User: The target is a DUF6690 domain-containing protein from Planctomycetota.

Target sequence: MRRWPRVSTGMPHPQLQGYRVSLVSGTNLGDVAGSLTYFFNARQQVQRITLRGTTGDPGALASLLASRFHFVRRLTNDPGLVCYESVDSHNRTNGTLKIRTAHTIDASRPYTRFEVDLVIDRPEW

Starting nanobody, numbered sequentially like the target: QVQLQESGGGLVQPGGSLRLSCAASGSIFDLDDGGWYRQPPGKQREWVATITFFGNTYYADSVKGRFAISRDNAKNTVYLQMNDLKPEDTAVYYCNADDFGESSWGQGTQVTVSS

The two are predicted to dock like this:
């Protein structure tokens, strides 16, 4: 990857600068296609990570977040929504992964059956 | 694209309070950052407050201690509680929200603080 396109948050406070990476599906149903963005604080440390996209099988993403970022599944009142969360040392939520079945199901596009939304926001990593 | 609708503006006496609401529609997932701006008569639009996805808040110096921003992600709604209102708070208040890097604006709601 050469240099990723630069992005910023749309608010003056906090004003974060970051880089957005386009992801494309390869040959695995677990691949995620969409956009992954890293935002950096003034000390050039990652403060916020966002990912929005589609996948044929969200299980690989969920397993990665559980093992590497200590995400834990939460029960929801919405049967169409699967939610995972992470918490900081004070038990405050600092990450969510939300997974929904895609609104329009296209059998010819098996890699887009699920929509995913990931937000990690850790002001002090 | 997300659509934003503000409500709660009106006429109020100095020292009074108002609560603005900004309801979002057209998004499958929760919004990212939410915020309020205002445009006083004859002046440039200015930032008022921000609330992040997980609830951290930031305020312009002119409103700190008087205004409180909050959000209810289950309703995709951002609120601005405005207390101890002053004539200089008179403005059209605009809701702004990010949805995965795409910024959307409401049409505005008038707040008038006058005797």
């Amino acid at each position: 990857m050469r240099r990723w396109p630069r992005v910023s948050t749309g608010m003056p406070h906090p004003q974060l600068q970051g880089y957005r990476v386009s992801l494309v599906s390869g040959t695995n149903l677990g691949d995620v296609a969409g956009s992954l963005t890293y935002f950096f604080n003034a000390r050039q440390q990652v403060q916020r990570i966002t990912l929005r996209g589609t996948t044929g099988d969200p299980g690989a993403l969920a397993s990665l977040l559980a093992s590497r970022f200590h995400f834990v599944r939460r029960l929801t009142n919405d049967p169409g929504l699967v939610c995972y969360e992470s918490v900081d040392s004070h038990n405050r939520t600092n990450g969510t992964l939300k997974i929904r079945t895609a609104h329009t199901i296209d059998a010819s596009r098996p890699y887009t059956r699920f929509e995913v939304d990931l937000v990690i926001d850790r002001p002090e990593w | 694209q997300v659509q934003l609708q503000e409500s709660g503006g009106g006429l109020v006496q100095p020292g009074g309070s108002l609560r603005l609401s900004c309801a979002a529609s057209g998004s499958i997932f929760d919004l990212d950052d939410g915020g309020w701006y205002r445009q006083p008569p004859g002046k440039q639009r200015e930032w008022v407050a921000t609330i992040t996805f997980f609830g951290n808040t930031y305020y312009a110096d002119s409103v700190k201690g008087r205004f409180a921003i909050s959000r209810d992600n289950a309703k995709n709604t951002v609120y601005l509680q405005m207390n101890d209102l002053k004539p200089e708070d008179t403005a059209v208040y605009y809701c702004n929200a990010d949805d995965f890097g795409e910024s959307s604006w409401g049409q505005g709601t008038q707040v008038t603080v006058s005797s």

Reply: Every structure and effect described here is computed by prediction, not measured.

User: Suppose the binder carries G34→M + F53→P + N56→S. Does it become a poorer binder?

Reply: No, it is predicted to be a better one, and it becomes the running best. Binder position 34 still grazes target M11, 53 still rests on target V119, and 56 has no steady partner. The pose shifts, however, bringing binder L31 onto target D117 and V119 and giving binder D32 a salt bridge to target R52. No single edit can take the credit.

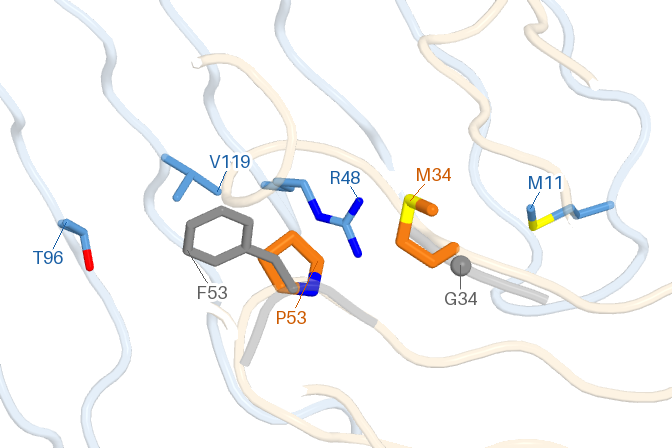
F53→P and G34→M near target M11, R48, T96 and V119, with old side chains gray, new ones orange and target residues blue. Only one of the repeated predictions is pictured each time, with dashes for its possible hydrogen bonds; the description keeps to bonds found in a majority of the models.

User: How does F54→H in CDR2 alter the interaction?

Reply: The predicted interaction is enhanced, and the edit is kept. Phenylalanine only packs against the target, around T93 to T96, V119 and D121. Histidine retains most of that packing and hydrogen-bonds to the backbone of N94 and G95, as well as to T96 and D121. A polar ring seems to suit this largely polar patch.

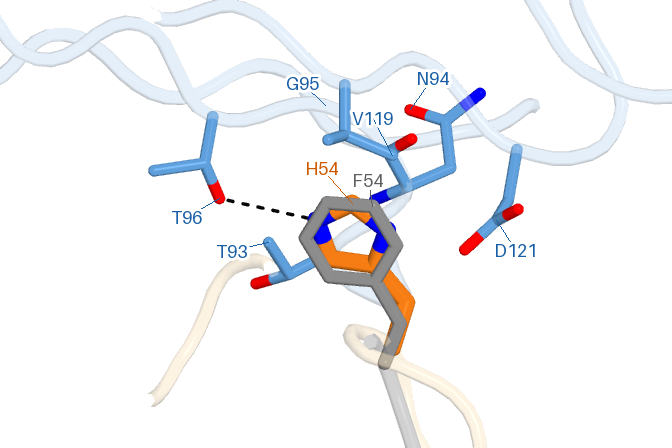
F54→H with target T93, N94, G95, T96, V119 and D121.

User: What's the binding outcome of S27→Q in CDR1?

Reply: No meaningful shift is predicted, so the running best stands. Neither side chain holds a steady contact with the target, which probably explains the indifference.

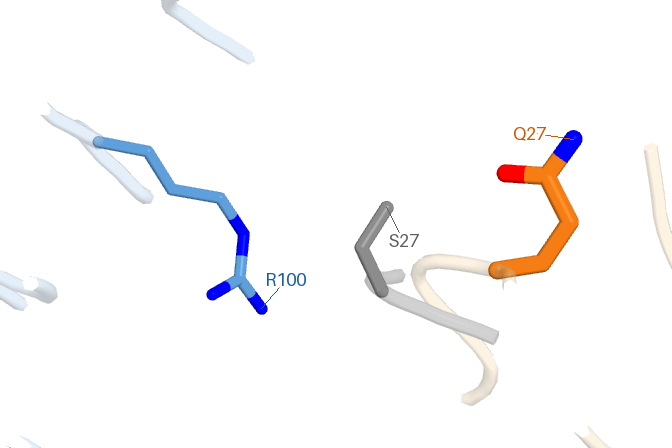
S27→Q near target R100.

User: Is D33→N something I'd regret ordering?

Reply: Probably; predicted binding gets far worse, so it is dropped. D33, in CDR1, lies against target M11 and forms a salt bridge with target R48. Asparagine is similar in size but neutral, and the variant cannot be placed reliably on the target. The charge pair appears to be an anchor.

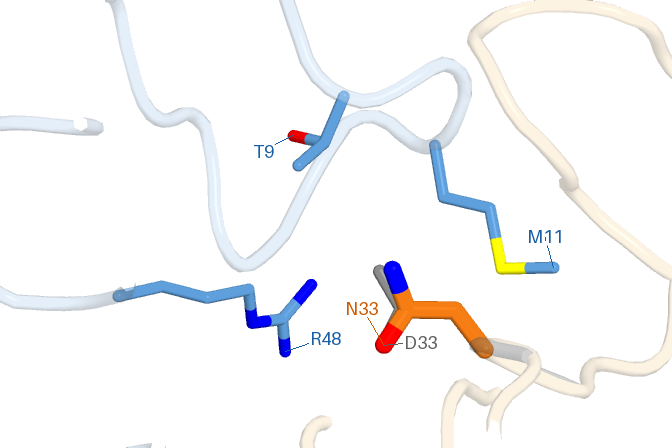
D33→N, laid onto the earlier design's pose, near target T9, M11 and R48.

User: Is Y58→F in CDR2 an upgrade or a downgrade?

Reply: A predicted upgrade, and the new running best. Without its hydroxyl, the ring keeps target H13 and P14 and also meets target W125. Binder T52 and S56 engage that tryptophan too, and binder T50 settles on P14. The less polar ring may help this cluster close up.

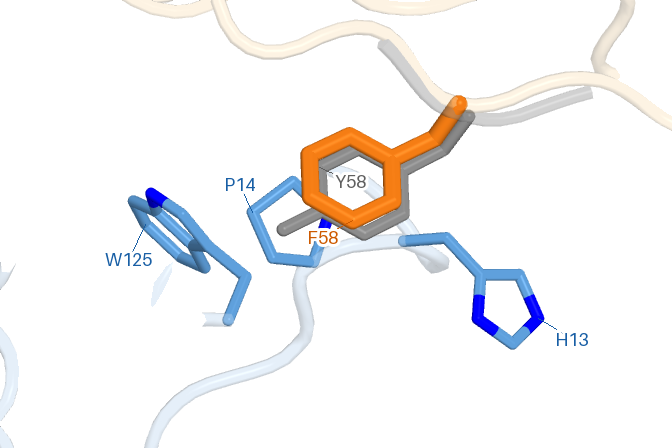
Y58→F with target H13, P14 and W125.

User: What consequence does L31→E in CDR1 have?

Reply: Binding is expected to become much weaker, and leucine stays. L31 nestles against target T96, D117 and V119, whereas the glutamate variant has no dependable pose. A negative charge probably sits badly between an aspartate and a nonpolar valine.

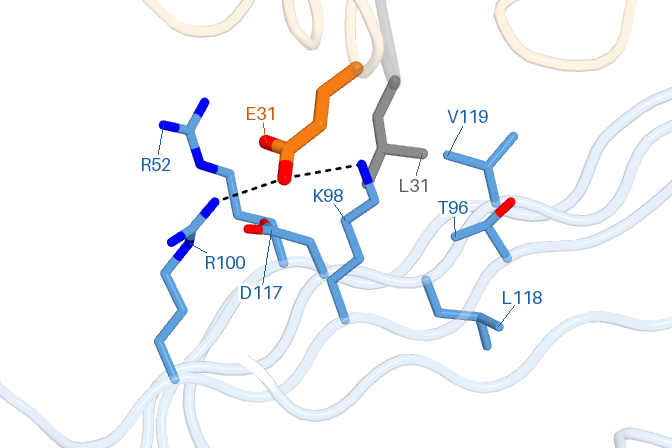
L31→E among target residues including T96, D117 and V119.

User: Suppose CDR3 carries F100→L. Is the binder poorer?

Reply: No, it is predicted to be about as good as before, and the edit is left out. Phenylalanine only brushes target R20, while leucine leans on target F39. Trading one nonpolar group for another seems to gain little here.

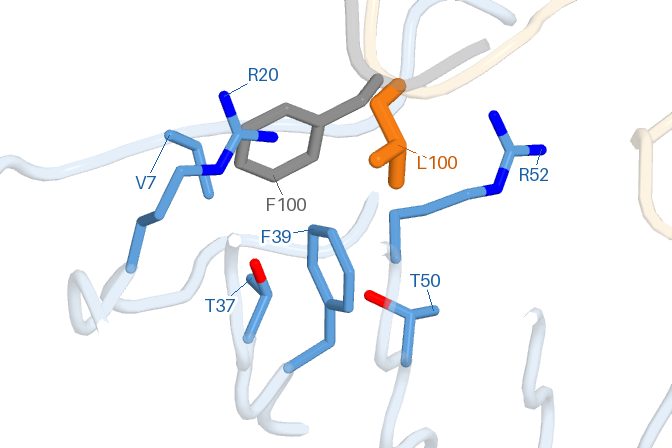
F100→L near target R20, T37, F39 and T50.

User: How does S56→N alter the interaction?

Reply: It leaves the modelled interaction essentially unaltered, so serine remains. Both small polar residues touch target W125 and hydrogen-bond to it. This also hints that N56→S contributes little to the first step, although the surroundings differ there.

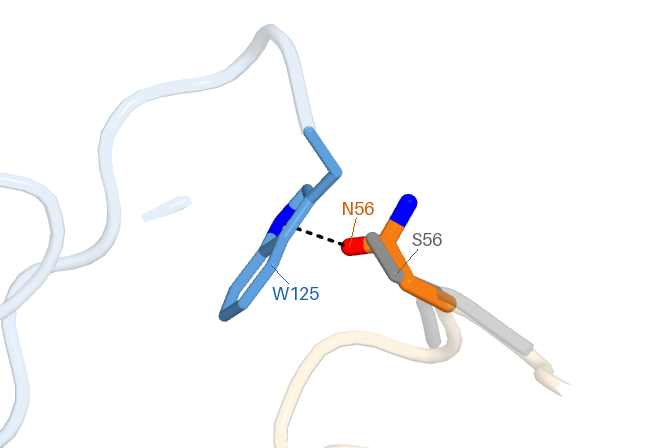
S56→N beside target W125.

User: What's the binding outcome of F100→Q?

Reply: A predicted improvement, which is carried forward. Where phenylalanine merely skims target R20, glutamine hydrogen-bonds to target R20 and T50 and packs against F39 and T50. Next door, binder G101 gains a backbone-to-backbone hydrogen bond with target S8. Since leucine also reaches F39 without benefit, the amide's hydrogen bonds are the likely difference.

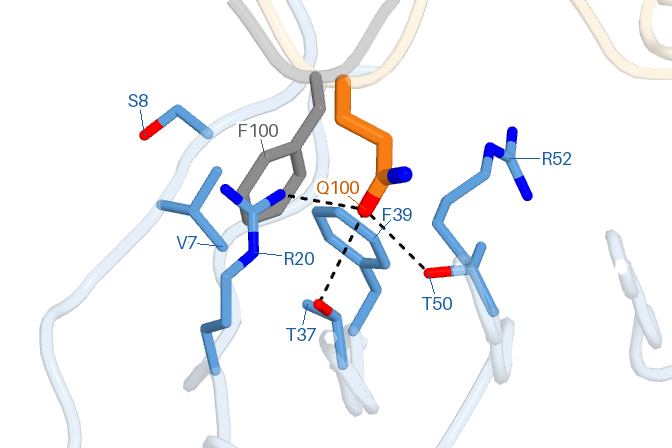
F100→Q with target S8, R20, F39 and T50.

User: Would I regret ordering G35→F + T52→V + G101→T?

Reply: Probably; modelled binding is far worse, and none of these edits is kept. Binder F35 reaches target H13, but V52 loses threonine's packing on target P14 and W125, and T101 lacks glycine's backbone bond to target S8. Binder W47 also leaves target P12, and binder T50 leaves M11 and P14. The blame cannot be pinned on one edit.

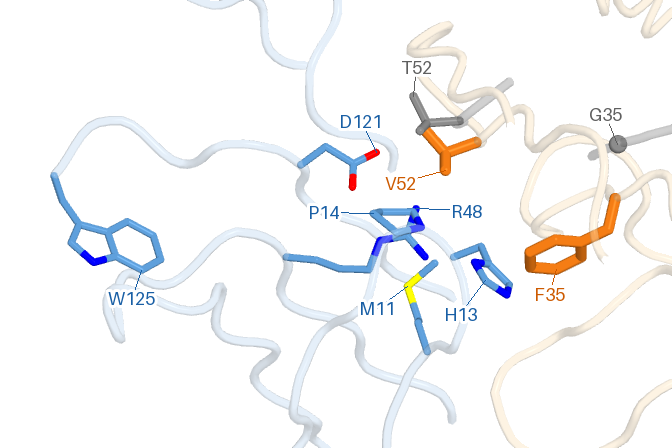
T52→V and G35→F near target M11, H13, P14 and W125.

User: Is L31→I an upgrade or a downgrade?

Reply: A large predicted downgrade, so it is set aside. Isoleucine keeps target V119 and touches target R52, but gives up leucine's contacts with T96 and D117. Binder Q100 also stops packing on target T50. The two residues are equally large and both nonpolar, so the position of the branch probably matters.

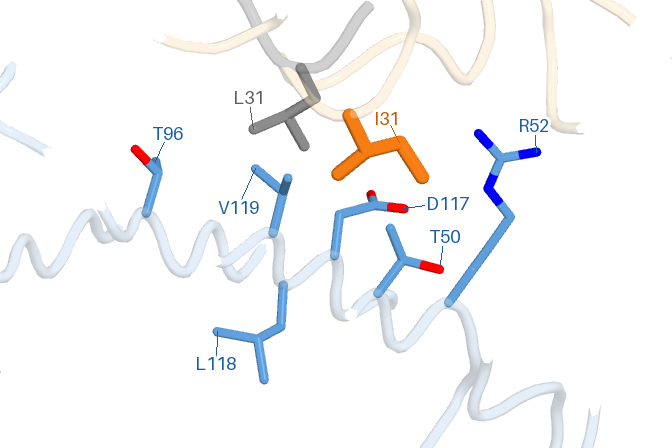
L31→I with target R52, T96, D117 and V119.

User: What consequence does G35→R have?

Reply: Predicted binding becomes weaker, and glycine stays. Glycine only grazes target M11, while arginine hydrogen-bonds to the backbone of target P12 and H13. Yet binder D33 and T50 lose M11, and binder W47 loses P12. A bulky side chain may crowd this target loop away from its partners, which would also fit the earlier variant containing F35.

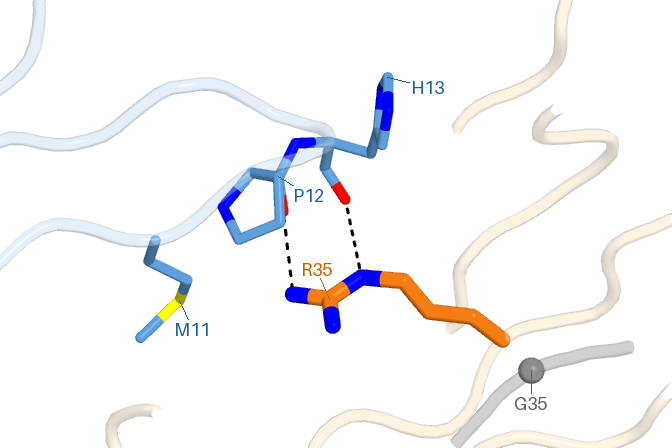
G35→R beside target M11, P12 and H13.

User: Suppose CDR2 carries T52→R. Is the binder poorer?

Reply: Yes, it is predicted to be poorer, and the running best is unchanged. The arginine keeps threonine's contact with target P14 but loses W125, and it brings a positive charge close to target R48. The pose shifts, and binder L31 leaves target T96, D117 and V119. Repulsion and extra bulk are plausible causes.

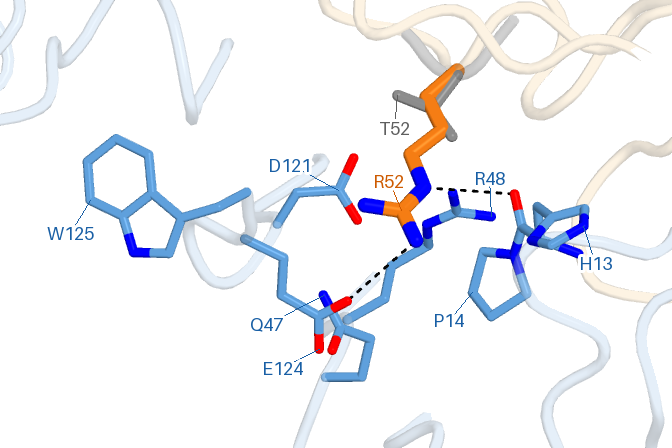
T52→R near target P14, R48 and W125.

User: How does L31→Q alter the interaction?

Reply: The computed interaction is diminished, so leucine is retained. Glutamine hydrogen-bonds to target R52 and still touches V119, but like isoleucine it loses T96 and D117. Together with the glutamate result, this suggests the site needs both leucine's shape and its nonpolar surface.

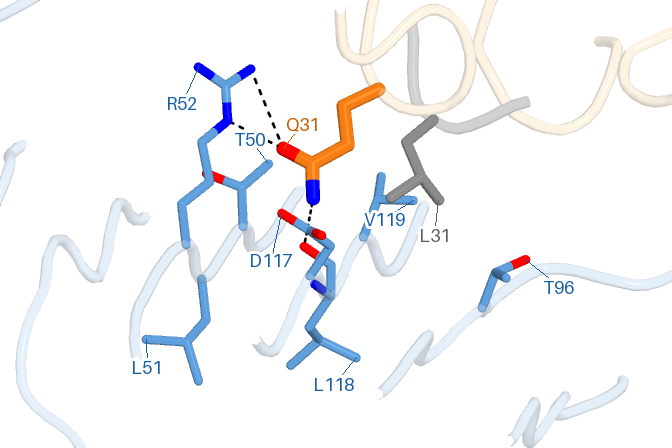
L31→Q with target R52, T96, D117 and V119.

User: What's the binding outcome of F58→Y?

Reply: No meaningful shift is expected, and F58 stays. Tyrosine holds target H13 and P14 but loses W125. The contacts don't explain why undoing an earlier gain costs so little. The binder now carries Q100, so phenylalanine's advantage may depend on context.

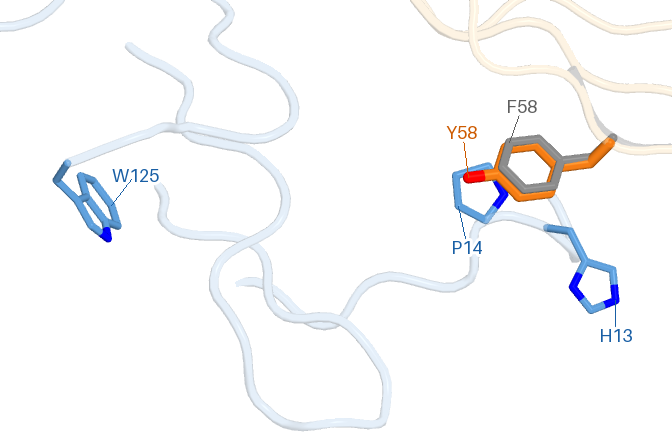
F58→Y with target H13, P14 and W125.

User: Would I regret ordering S27→Y + D33→E + D98→E?

Reply: Probably; predicted binding falls sharply, and the set is discarded. Binder Y27 gains a hydrogen bond to target E115, and E33 keeps the salt bridge to target R48. However, E98 in CDR3 lacks aspartate's hydrogen bond to the backbone of target G10, and binder H54 loses its bond to target N94. The longer acids may disturb the fit, but these edits are not separated.

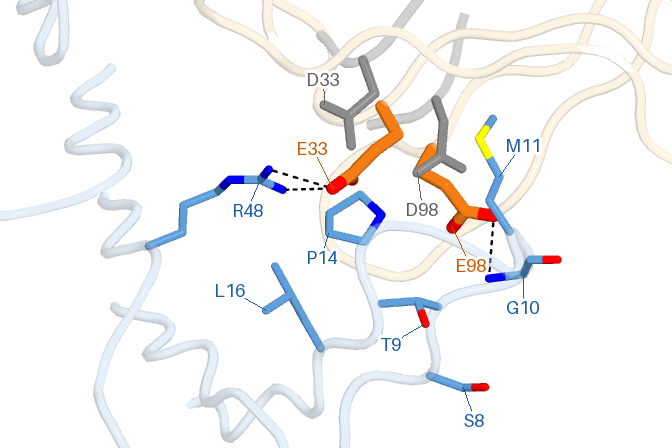
D33→E and D98→E near target G10, M11, P14 and R48.

User: Which design is best overall?

Reply: The one carrying G34→M + F53→P + F54→H + N56→S + Y58→F + F100→Q. It is predicted to bind far better than the start, with a confidently modelled interface.

Its sequence: QVQLQESGGGLVQPGGSLRLSCAASGSIFDLDDMGWYRQPPGKQREWVATITPHGSTFYADSVKGRFAISRDNAKNTVYLQMNDLKPEDTAVYYCNADDQGESSWGQGTQVTVSS

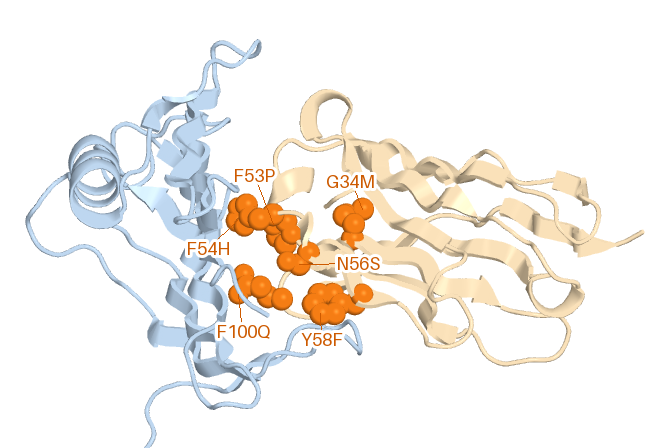
The final complex, with the target pale blue, the binder pale orange and side chains that differ from the start as orange spheres.

User: What does this target want from a binder?

Reply: In CDR1, the predictions favor leucine at 31 against target T96, D117 and V119, and aspartate at 33 paired with target R48. They favor polar side chains that both pack and hydrogen-bond at two sites: histidine at 54 for target N94, G95, T96 and D121, and glutamine at 100 for target R20 and T50.

The target's loop from G10 to P14 is held by binder W47, T50, T52, N96, D98 and an aromatic ring at 58, where phenylalanine has an uncertain edge over tyrosine. Serine or asparagine at 56 serves target W125. Binder D30 and D99 form salt bridges with target K98 and R52, though neither is varied.

The predictions argue against removing the charge at 33, replacing L31 even with isoleucine, putting bulk at 35, or placing arginine at binder position 52, near the target's R48.